User: The target is an acyl carrier protein from Chloroflexota: MSTLDELKKILARVSRHSEQDIAPETALKDLKIDSLHWVQIIVAVESTFDIEIDIDRMREFVTVGDFLNHIDELVGALDDT

The starting design is an antibody Fv: VH: EVQLVQSGAEVKKPGESLKISCKGSGYNFYGYSIGWVRQMPGKGLEWMGIIYPVDSVIRYSPSFQGQVTISADKSITTAYLQWSSLKASDTAMYYCARLLLSRGRMYWGQGTLVTVSS VL: DIVMTQTPLSSPVTLGQPASISCRSSQSLLDFVGKYELSWLQQRPGQPPRLLIYDASNRASGVPDRFSGSGAGTDFTLKISRVEAEDVGVYYCMQHVFEPYTFGGGTKVEIK

The two are predicted to dock like this:
């Protein structure tokens, strides 16, 4: 399952949106995520991908794709030898 | 254990170039940010900028934009701070720091004293 | 830039007595996850800084419980319940909610 597929599942579950309505170009603000839900999303992403997210970096994210790219970069960094 | 080891003290003249280093060990260097902090003699701490080695994004404090260059070489787990032309006002202690403040983690290098005098 | 204002500039304290340091920001430090991104650092003489408190009130690993942080919005406080000789140094607040990150001017704690 791709990083995008896993991220869409997490976002849909926590924000109560359909996975079909979530794409890389989707604006994160349009998902109407409050602070509690953000905490849940971050915990789920960290657990799912076995990564640590710097929330200071996340403030810059506008779209789902920004979040996805960051996850891919962190996952790729763990796999480097 | 996490360690940040900075290059040794430098004595330079105005107009000379300089590149100082911060070598990280004991963690995945690629996955964490490195910040640079200046402390002028007898003064407080000043944030200079930060690099995210994972994607090579660099953010400068406005007062340091164009004054220094921040970079990293992931293959040797090293971050750099460099000047193309030093000024006497660059005399200071320079610290690197590995940051994950949202998890309560911050690790500091020992500092590099740069002295610029004619 | 967010301005961080610390008071007092100097805090001479009798050994074993409390110390209190104030930090005020020019803007709210609340982040999108509902935490205040305000840290307290300690710099002992001749040493690099170290993290004491993150998220306004959480002690970093290995920090004694005589250090406590509190505050919300734009007003934050670091307290040392019983000052010890090893607590001598300069204390800084730092915000990391908006770039550039910014420090307070520092508060020197010393034994009188």
């Amino acid at each position: 399952m791709s990083t995008l597929d896993e991220l869409k599942k997490i976002l849909a579950r926590v924000s109560r949106h359909s996975e079909q309505d979530i794409a890389p170009e989707t604006a994160l603000k349009d998902l109407k995520i409050d602070s509690l839900h953000w905490v849940q999303i971050i915990v789920a992403v960290e657990s799912t991908f076995d990564i640590e997210i710097d929330i200071d970096r996340m403030r810059e994210f506008v779209t789902v794709g920004d979040f996805l790219n960051h996850i891919d970069e962190l996952v790729g960094a763990l796999d480097d030898t | 254990e996490v360690q940040l080891v900075q290059s040794g003290a430098e004595v330079k003249k105005p107009g000379e170039s300089l590149k100082i280093s911060c070598k990280g060990s004991g963690y995945n260097f690629y996955g964490y940010s490195i910040g640079w902090v200046r402390q002028m003699p007898g003064k407080g701490l000043e944030w200079m900028g930060i690099i995210y080695p994972v994607d090579s994004v660099i953010r400068y404090s406005p007062s340091f934009q164009g004054q220094v260059t921040i970079s990293a070489d992931k293959s040797i787990t090293t971050a750099y701070l460099q000047w193309s032309s030093l000024k006497a006002s660059d005399t200071a202690m320079y610290y690197c720091a590995r940051l994950l403040l949202s998890r309560g983690r911050m690790y500091w290098g020992q500092g590099t004293l740069v002295t610029v005098s004619s | 830039d967010i301005v961080m204002t610390q008071t007092p500039l100097s805090s001479p304290v009798t050994l074993g007595q409390p110390a209190s340091i104030s930090c005020r920001s020019s803007q709210s430090l609340l982040d999108f996850v509902g935490k205040y991104e305000l840290s307290w650092l300690q710099q002992r003489p001749g040493q690099p800084p170290r993290l004491l408190i993150y998220d306004a009130s959480n002690r970093a690993s290995g920090v004694p419980d005589r250090f406590s942080g509190s505050g919300a919005g734009t007003d934050f406080t670091l307290k040392i319940s019983r000052v010890e000789a090893e607590d001598v140094g300069v204390y800084y607040c730092m915000q990391h909610v908006f770039e550039p990150y910014t420090f307070g001017g520092g508060t020197k704690v010393e034994i009188k």

How does it sit on the target?

Advisor: Its heavy chain (HC) and light chain (LC), each numbered sequentially, meet a largely acidic surface. In CDR-H3, HC Arg103 and Arg105 form salt bridges with target Glu46 and Glu52. CDR-H2 pairs with target Arg57 and Glu60, while CDR-H1 lies by the target's C-terminal helix. In CDR-L1, LC Phe32 nestles among target Trp38, Ile42, Ile55, Met58 and Arg59.

Structures and effects alike are computed rather than measured, with each effect judged from a predicted interface.

User: Call the best design so far the incumbent. What happens with LC V33A and LC F98E?

Advisor: This mutant is predicted to be harmful, so the start remains the incumbent. LC Val33 rests on target Val39, and LC Phe98 in CDR-L3 grazes target Arg59. The mutant cannot be placed reliably, so lost hydrophobic contact is only a possible cause.

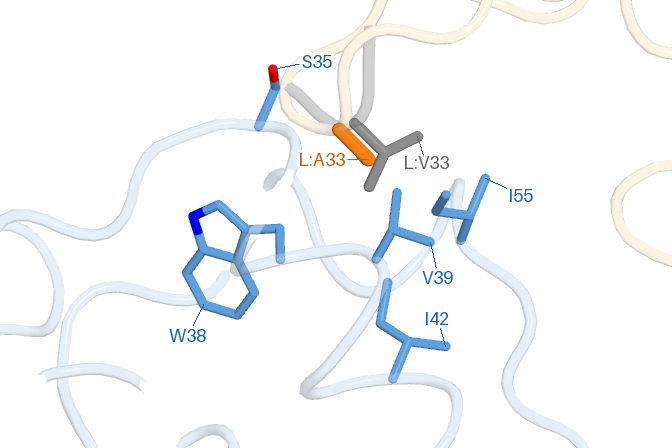
LC V33A near target Trp38, Val39 and Ile42, with the old side chain gray, the new one orange and target residues blue. These views use one predicted model apiece and draw its polar contacts as dashes; a bond that most other predictions lack is treated as absent in the text.

User: What about HC D55Q with HC R59H?

Advisor: The pair is predicted to be very harmful and is dropped. In CDR-H2, HC Asp55 pairs with target Arg57, and HC Arg59 with target Glu60. Glutamine and a mostly neutral histidine would give up both salt bridges, though there is no trustworthy pose to confirm this.

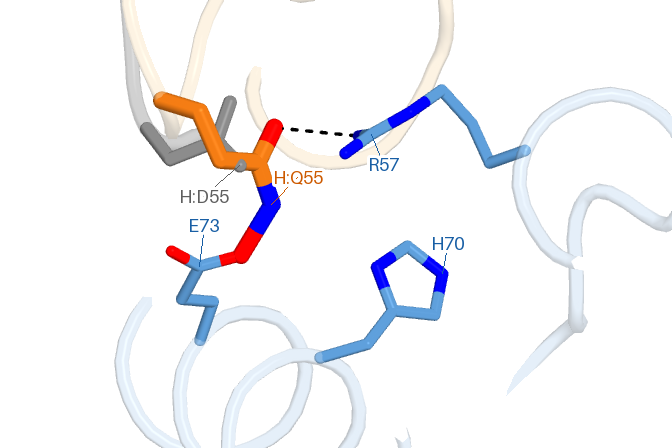
HC D55Q beside target Arg57, His70 and Glu73.

User: And HC Y30R with HC G31V?

Advisor: These replacements are predicted to be helpful, and both enter the incumbent. In CDR-H1, HC Arg30 keeps the tyrosine's contact with target Ala77 and adds a salt bridge to target Asp80. HC Val31 lies against target Leu74 and Leu78, on a helix the glycine hardly reaches. Charge pairing, hydrophobic burial or both may account for the gain.

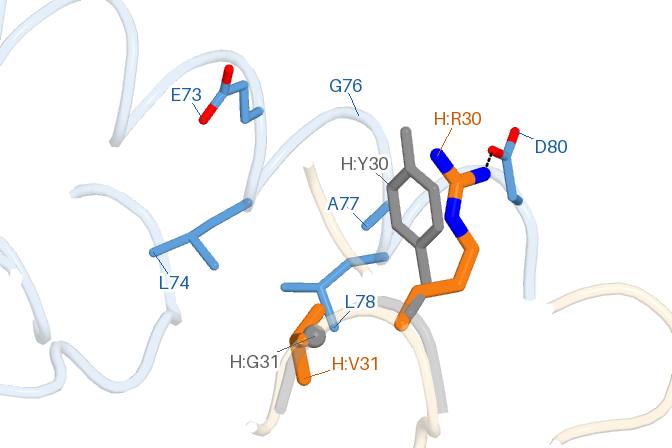
HC Y30R and G31V with target Leu74, Ala77, Leu78 and Asp80.

User: How do LC D31S and LC V97L fare?

Advisor: A helpful effect is predicted, and both are carried forward. LC Ser31 only skims target Ile55, as the aspartate does, and LC Leu97 retains a backbone hydrogen bond to target Arg59. Nearby, LC Phe98 settles onto that arginine, while LC Val33 leaves target Val39. Shedding a negative charge near an acidic target may help, but the contacts give no clear answer.

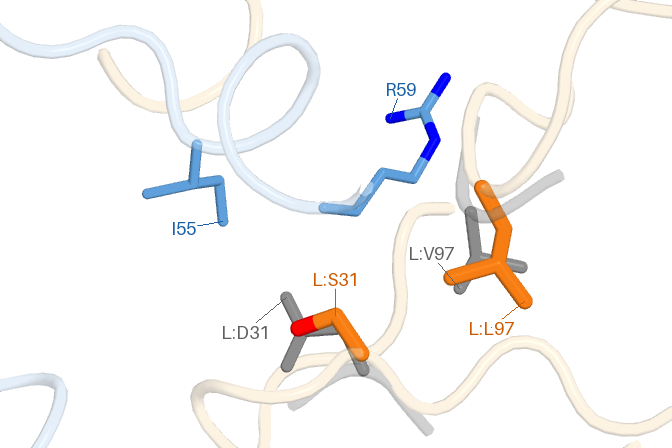
LC V97L and D31S with target Ile55 and Arg59.

User: What comes of HC R103K with LC F98Q?

Advisor: This mutant is predicted to be very helpful and becomes the incumbent. HC Lys103 preserves the salt bridge to target Glu46. LC Gln98 has less contact with target Arg59 than the phenylalanine, and HC Asn28 loses its hydrogen bond to the backbone of target Ala77. These changes do not explain so large a gain, and neither replacement can be credited alone.

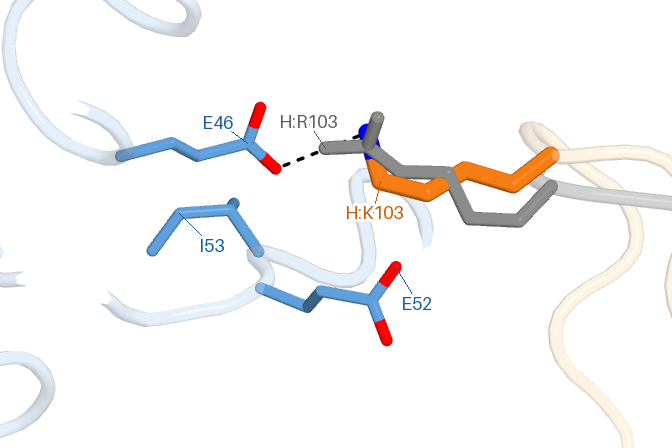
HC R103K near target Glu46, Glu52 and Ile53.

User: What about LC F32I and LC H96N?

Advisor: Together they are predicted to be very harmful, and neither is kept. In the incumbent, LC Phe32 touches target Trp38, Ile55, Met58 and Arg59, and LC His96 hydrogen-bonds to target Asp56. Isoleucine may fill the ring's space poorly, and asparagine may miss that bond, but the mutant's placement is uncertain.

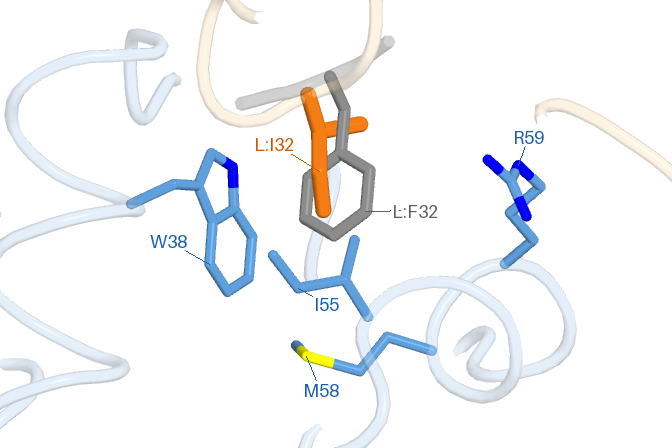
LC F32I among target Trp38, Ile55, Met58 and Arg59.

User: And two tyrosines, HC D55Y and LC L97Y?

Advisor: They are predicted to be very harmful, so the incumbent stands. HC Tyr55 leans on target Glu73, removing a like-charge pairing but also the salt bridge to target Arg57. LC Tyr97 keeps the backbone bond to target Arg59. HC Val31 and Val54 lose contact with target Leu78 and Leu74 respectively, suggesting that the added bulk also disturbs the fit.

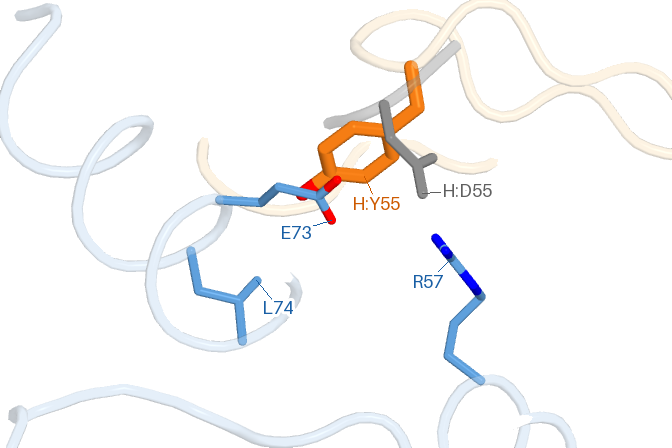
HC D55Y beside target Arg57, Glu73 and Leu74.

User: How does HC R59K with LC G34Y compare?

Advisor: It is predicted to be harmful and is set aside. HC Lys59 still pairs with target Glu60. LC Tyr34 presses on target Ser35, which the glycine only brushes, and LC Phe32 gains a backbone hydrogen bond to that serine. The contacts leave the decline unexplained.

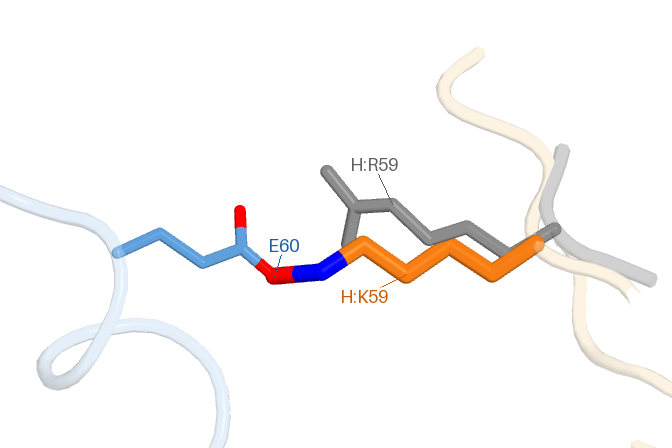
HC R59K with target Glu60.

User: What do HC L100H and LC L97N do?

Advisor: The predicted effect is harmful, leaving the incumbent unchanged. Like the leucine, HC His100 in CDR-H3 lies on target Glu52 and Asp54, and it adds a hydrogen bond to the backbone of target Ile53. LC Asn97 holds the backbone bond to target Arg59. Taking these more polar side chains out of water may cost more than the new bond repays.

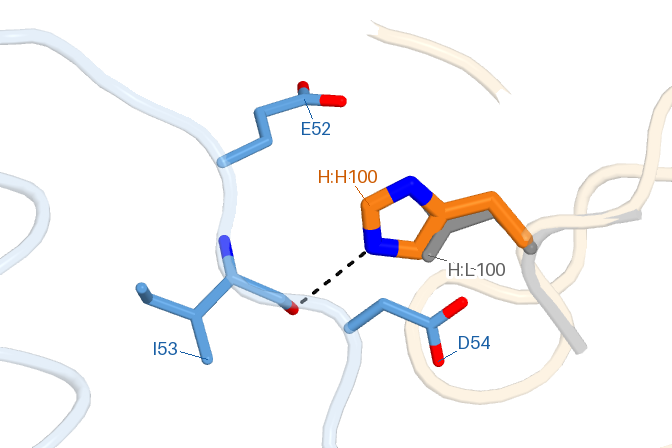
HC L100H near target Glu52, Ile53 and Asp54.

User: And LC F32L with LC V33A?

Advisor: This combination is predicted to be very harmful and is discarded. It removes the aromatic ring from the patch around target Trp38 and shortens LC Val33, which in the incumbent touches target Ile55. No dependable pose emerges, but the smaller side chains plausibly leave this hydrophobic surface poorly covered.

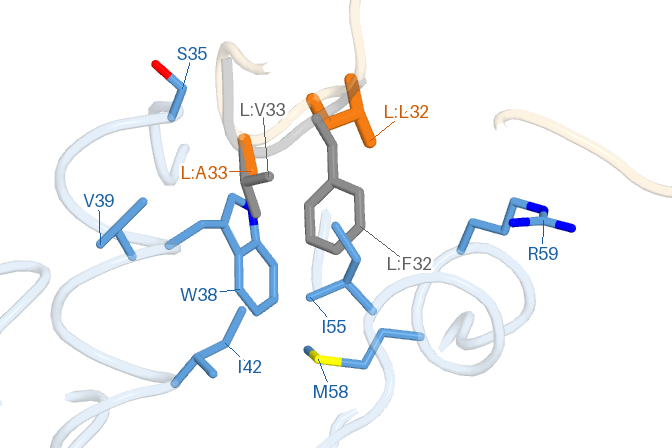
LC F32L and V33A laid onto the incumbent's pose, near target Trp38, Ile55 and Met58.

User: What about HC V54M and LC Y101W?

Advisor: These replacements are predicted to be harmful, so neither stays. HC Met54 keeps the valine's contacts with target Glu73 and Leu74 and also reaches target Ala77. LC Trp101 rests on target Asp56, which the tyrosine scarcely meets. The larger residues touch more, and the contacts do not show why they fare worse.

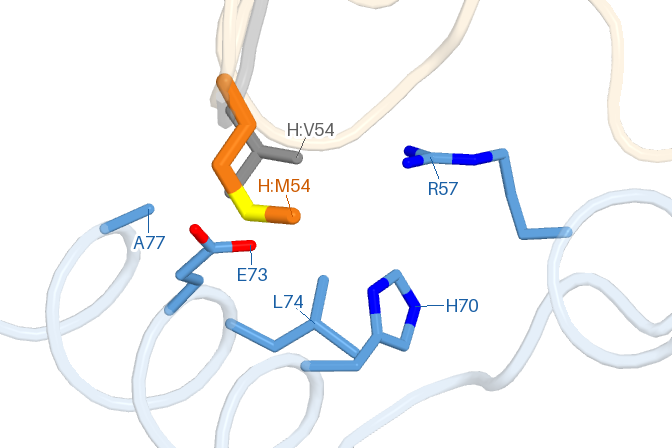
HC V54M with target Glu73, Leu74 and Ala77.

User: How do HC R59N and LC Q98D fare?

Advisor: They are predicted to be harmless but bring no gain, so the incumbent holds. HC Asn59 gives up the salt bridge to target Glu60, but also removes a positive charge near target Arg57, and these effects may cancel. LC Asp98, like the glutamine, stays at the fringe of target Arg59.

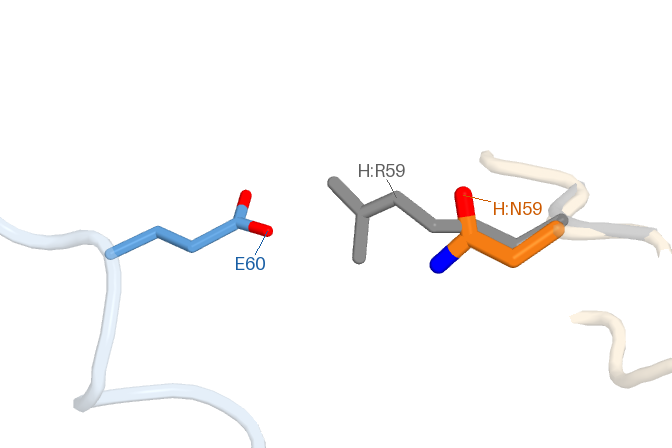
HC R59N with target Glu60.

User: What happens with HC S102A and HC R105T?

Advisor: This mutant is predicted to be harmful and is not kept. HC Ala102 sits on target Ile55 as the serine does, whereas HC Thr105 makes no lasting contact. Losing the arginine's salt bridge to target Glu52 is the likelier cause.

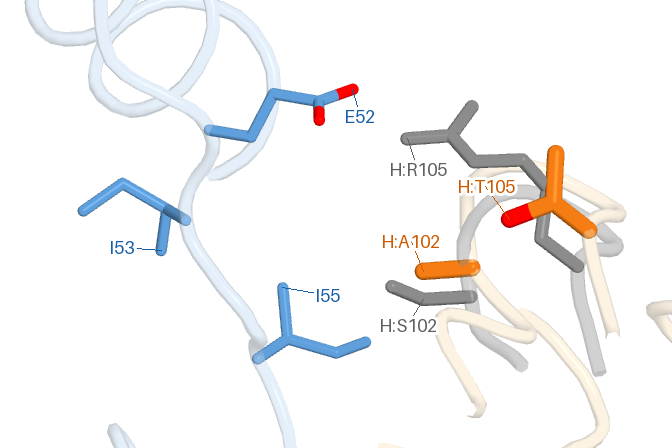
HC S102A and R105T near target Glu52, Ile53 and Ile55.

User: And HC K103A with HC R105H?

Advisor: A very harmful effect is predicted, and the incumbent stays. Neither new residue engages the target steadily, so the salt bridges to target Glu46 and Glu52 both vanish. HC Val31 also comes away from target Leu74 and Leu78, which suggests that the CDR-H3 charges help position the neighboring loop.

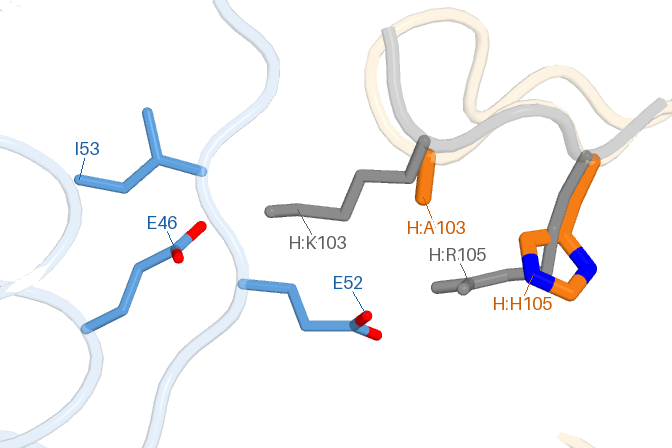
HC K103A and R105H with target Glu46, Glu52 and Ile53.

User: What comes of HC R30K and HC V54I?

Advisor: The pair is predicted to be harmless, about level with the incumbent, and is not adopted. HC Lys30 maintains the salt bridge to target Asp80 and touches target Ala77. HC Ile54 keeps target Glu73 but loses Leu74, and HC Val31 loses target Leu78, while HC Asn28 regains its bond to target Ala77. These conservative replacements seem to trade small gains for small losses.

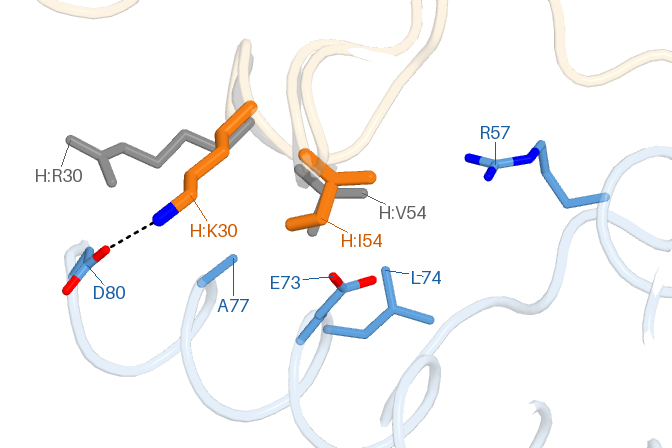
HC V54I and R30K near target Glu73, Leu74, Ala77 and Asp80.

User: How about HC K103H with LC E37Y?

Advisor: They are predicted to be very harmful, and both are dropped. HC His103 offers target Glu46 a hydrogen bond in place of a salt bridge. LC Tyr37 removes a negative charge near target Asp56 and lies on target Ile55, which looks favorable. That points to the lost positive charge, although the tyrosine's bulk could contribute.

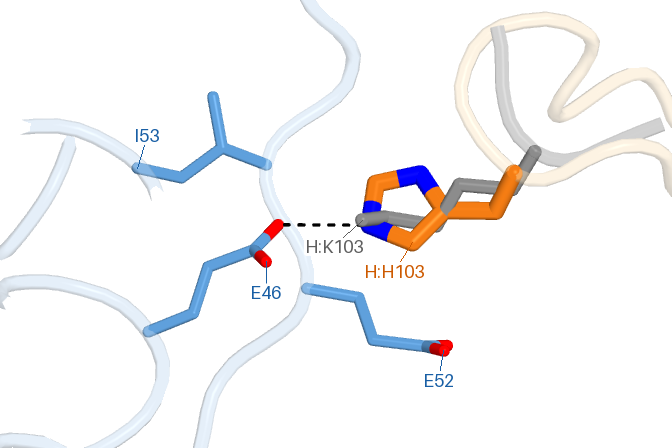
HC K103H beside target Glu46, Glu52 and Ile53.

User: What do HC N28K and LC H96R do?

Advisor: This mutant is predicted to be harmful and does not displace the incumbent. HC Lys28 keeps contact with target Leu78, bonds to its backbone and reaches target Thr81. LC Arg96 swaps the histidine's hydrogen bond to target Asp56 for salt bridges with target Asp54 and Asp56, but sits close to target Arg59. That repulsion, or HC Val31 slipping off target Leu74, may outweigh the gains.

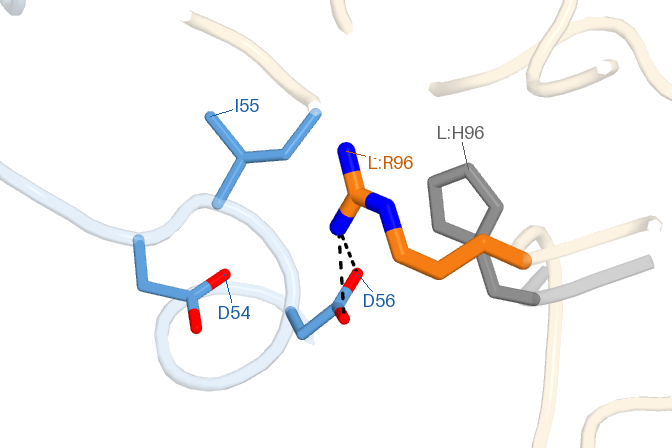
LC H96R near target Asp54, Ile55 and Asp56.

User: Which design ranks highest overall?

Advisor: The incumbent carries HC Y30R, G31V and R103K with LC D31S, V97L and F98Q, a set predicted to be very helpful relative to the start. Its interface is modelled with confidence, and its sequence is: VH: EVQLVQSGAEVKKPGESLKISCKGSGYNFRVYSIGWVRQMPGKGLEWMGIIYPVDSVIRYSPSFQGQVTISADKSITTAYLQWSSLKASDTAMYYCARLLLSKGRMYWGQGTLVTVSS VL: DIVMTQTPLSSPVTLGQPASISCRSSQSLLSFVGKYELSWLQQRPGQPPRLLIYDASNRASGVPDRFSGSGAGTDFTLKISRVEAEDVGVYYCMQHLQEPYTFGGGTKVEIK

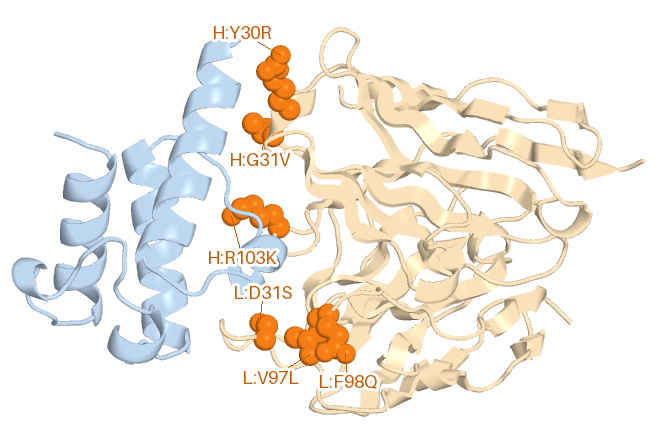
The whole final complex, with the target pale blue, the binder pale orange and side chains that differ from the start as orange spheres.

User: What does this target want from a binder?

Advisor: The predictions favor long, positive side chains facing its acidic residues: lysine at HC 103 for target Glu46, arginine at HC 105 for target Glu52, and either at HC 30 for target Asp80. They also favor LC Phe32 on the patch around target Trp38, Ile55 and Met58, and compact hydrophobic residues at HC 31 and 54 against the helix bearing target Leu74 and Leu78. HC Asp55 suits target Arg57, LC His96 suits target Asp56, and HC Leu100 covers target Glu52 and Asp54. The salt bridge from HC Arg59 appears less essential.

The predictions argue against neutralizing the CDR-H3 charges, removing the acid at HC 55, or trading the ring of LC Phe32 for an aliphatic side chain. Extra bulk or extra contacts do not by themselves bring a predicted gain. Since every mutant pairs two replacements, each preference at a single position remains an inference.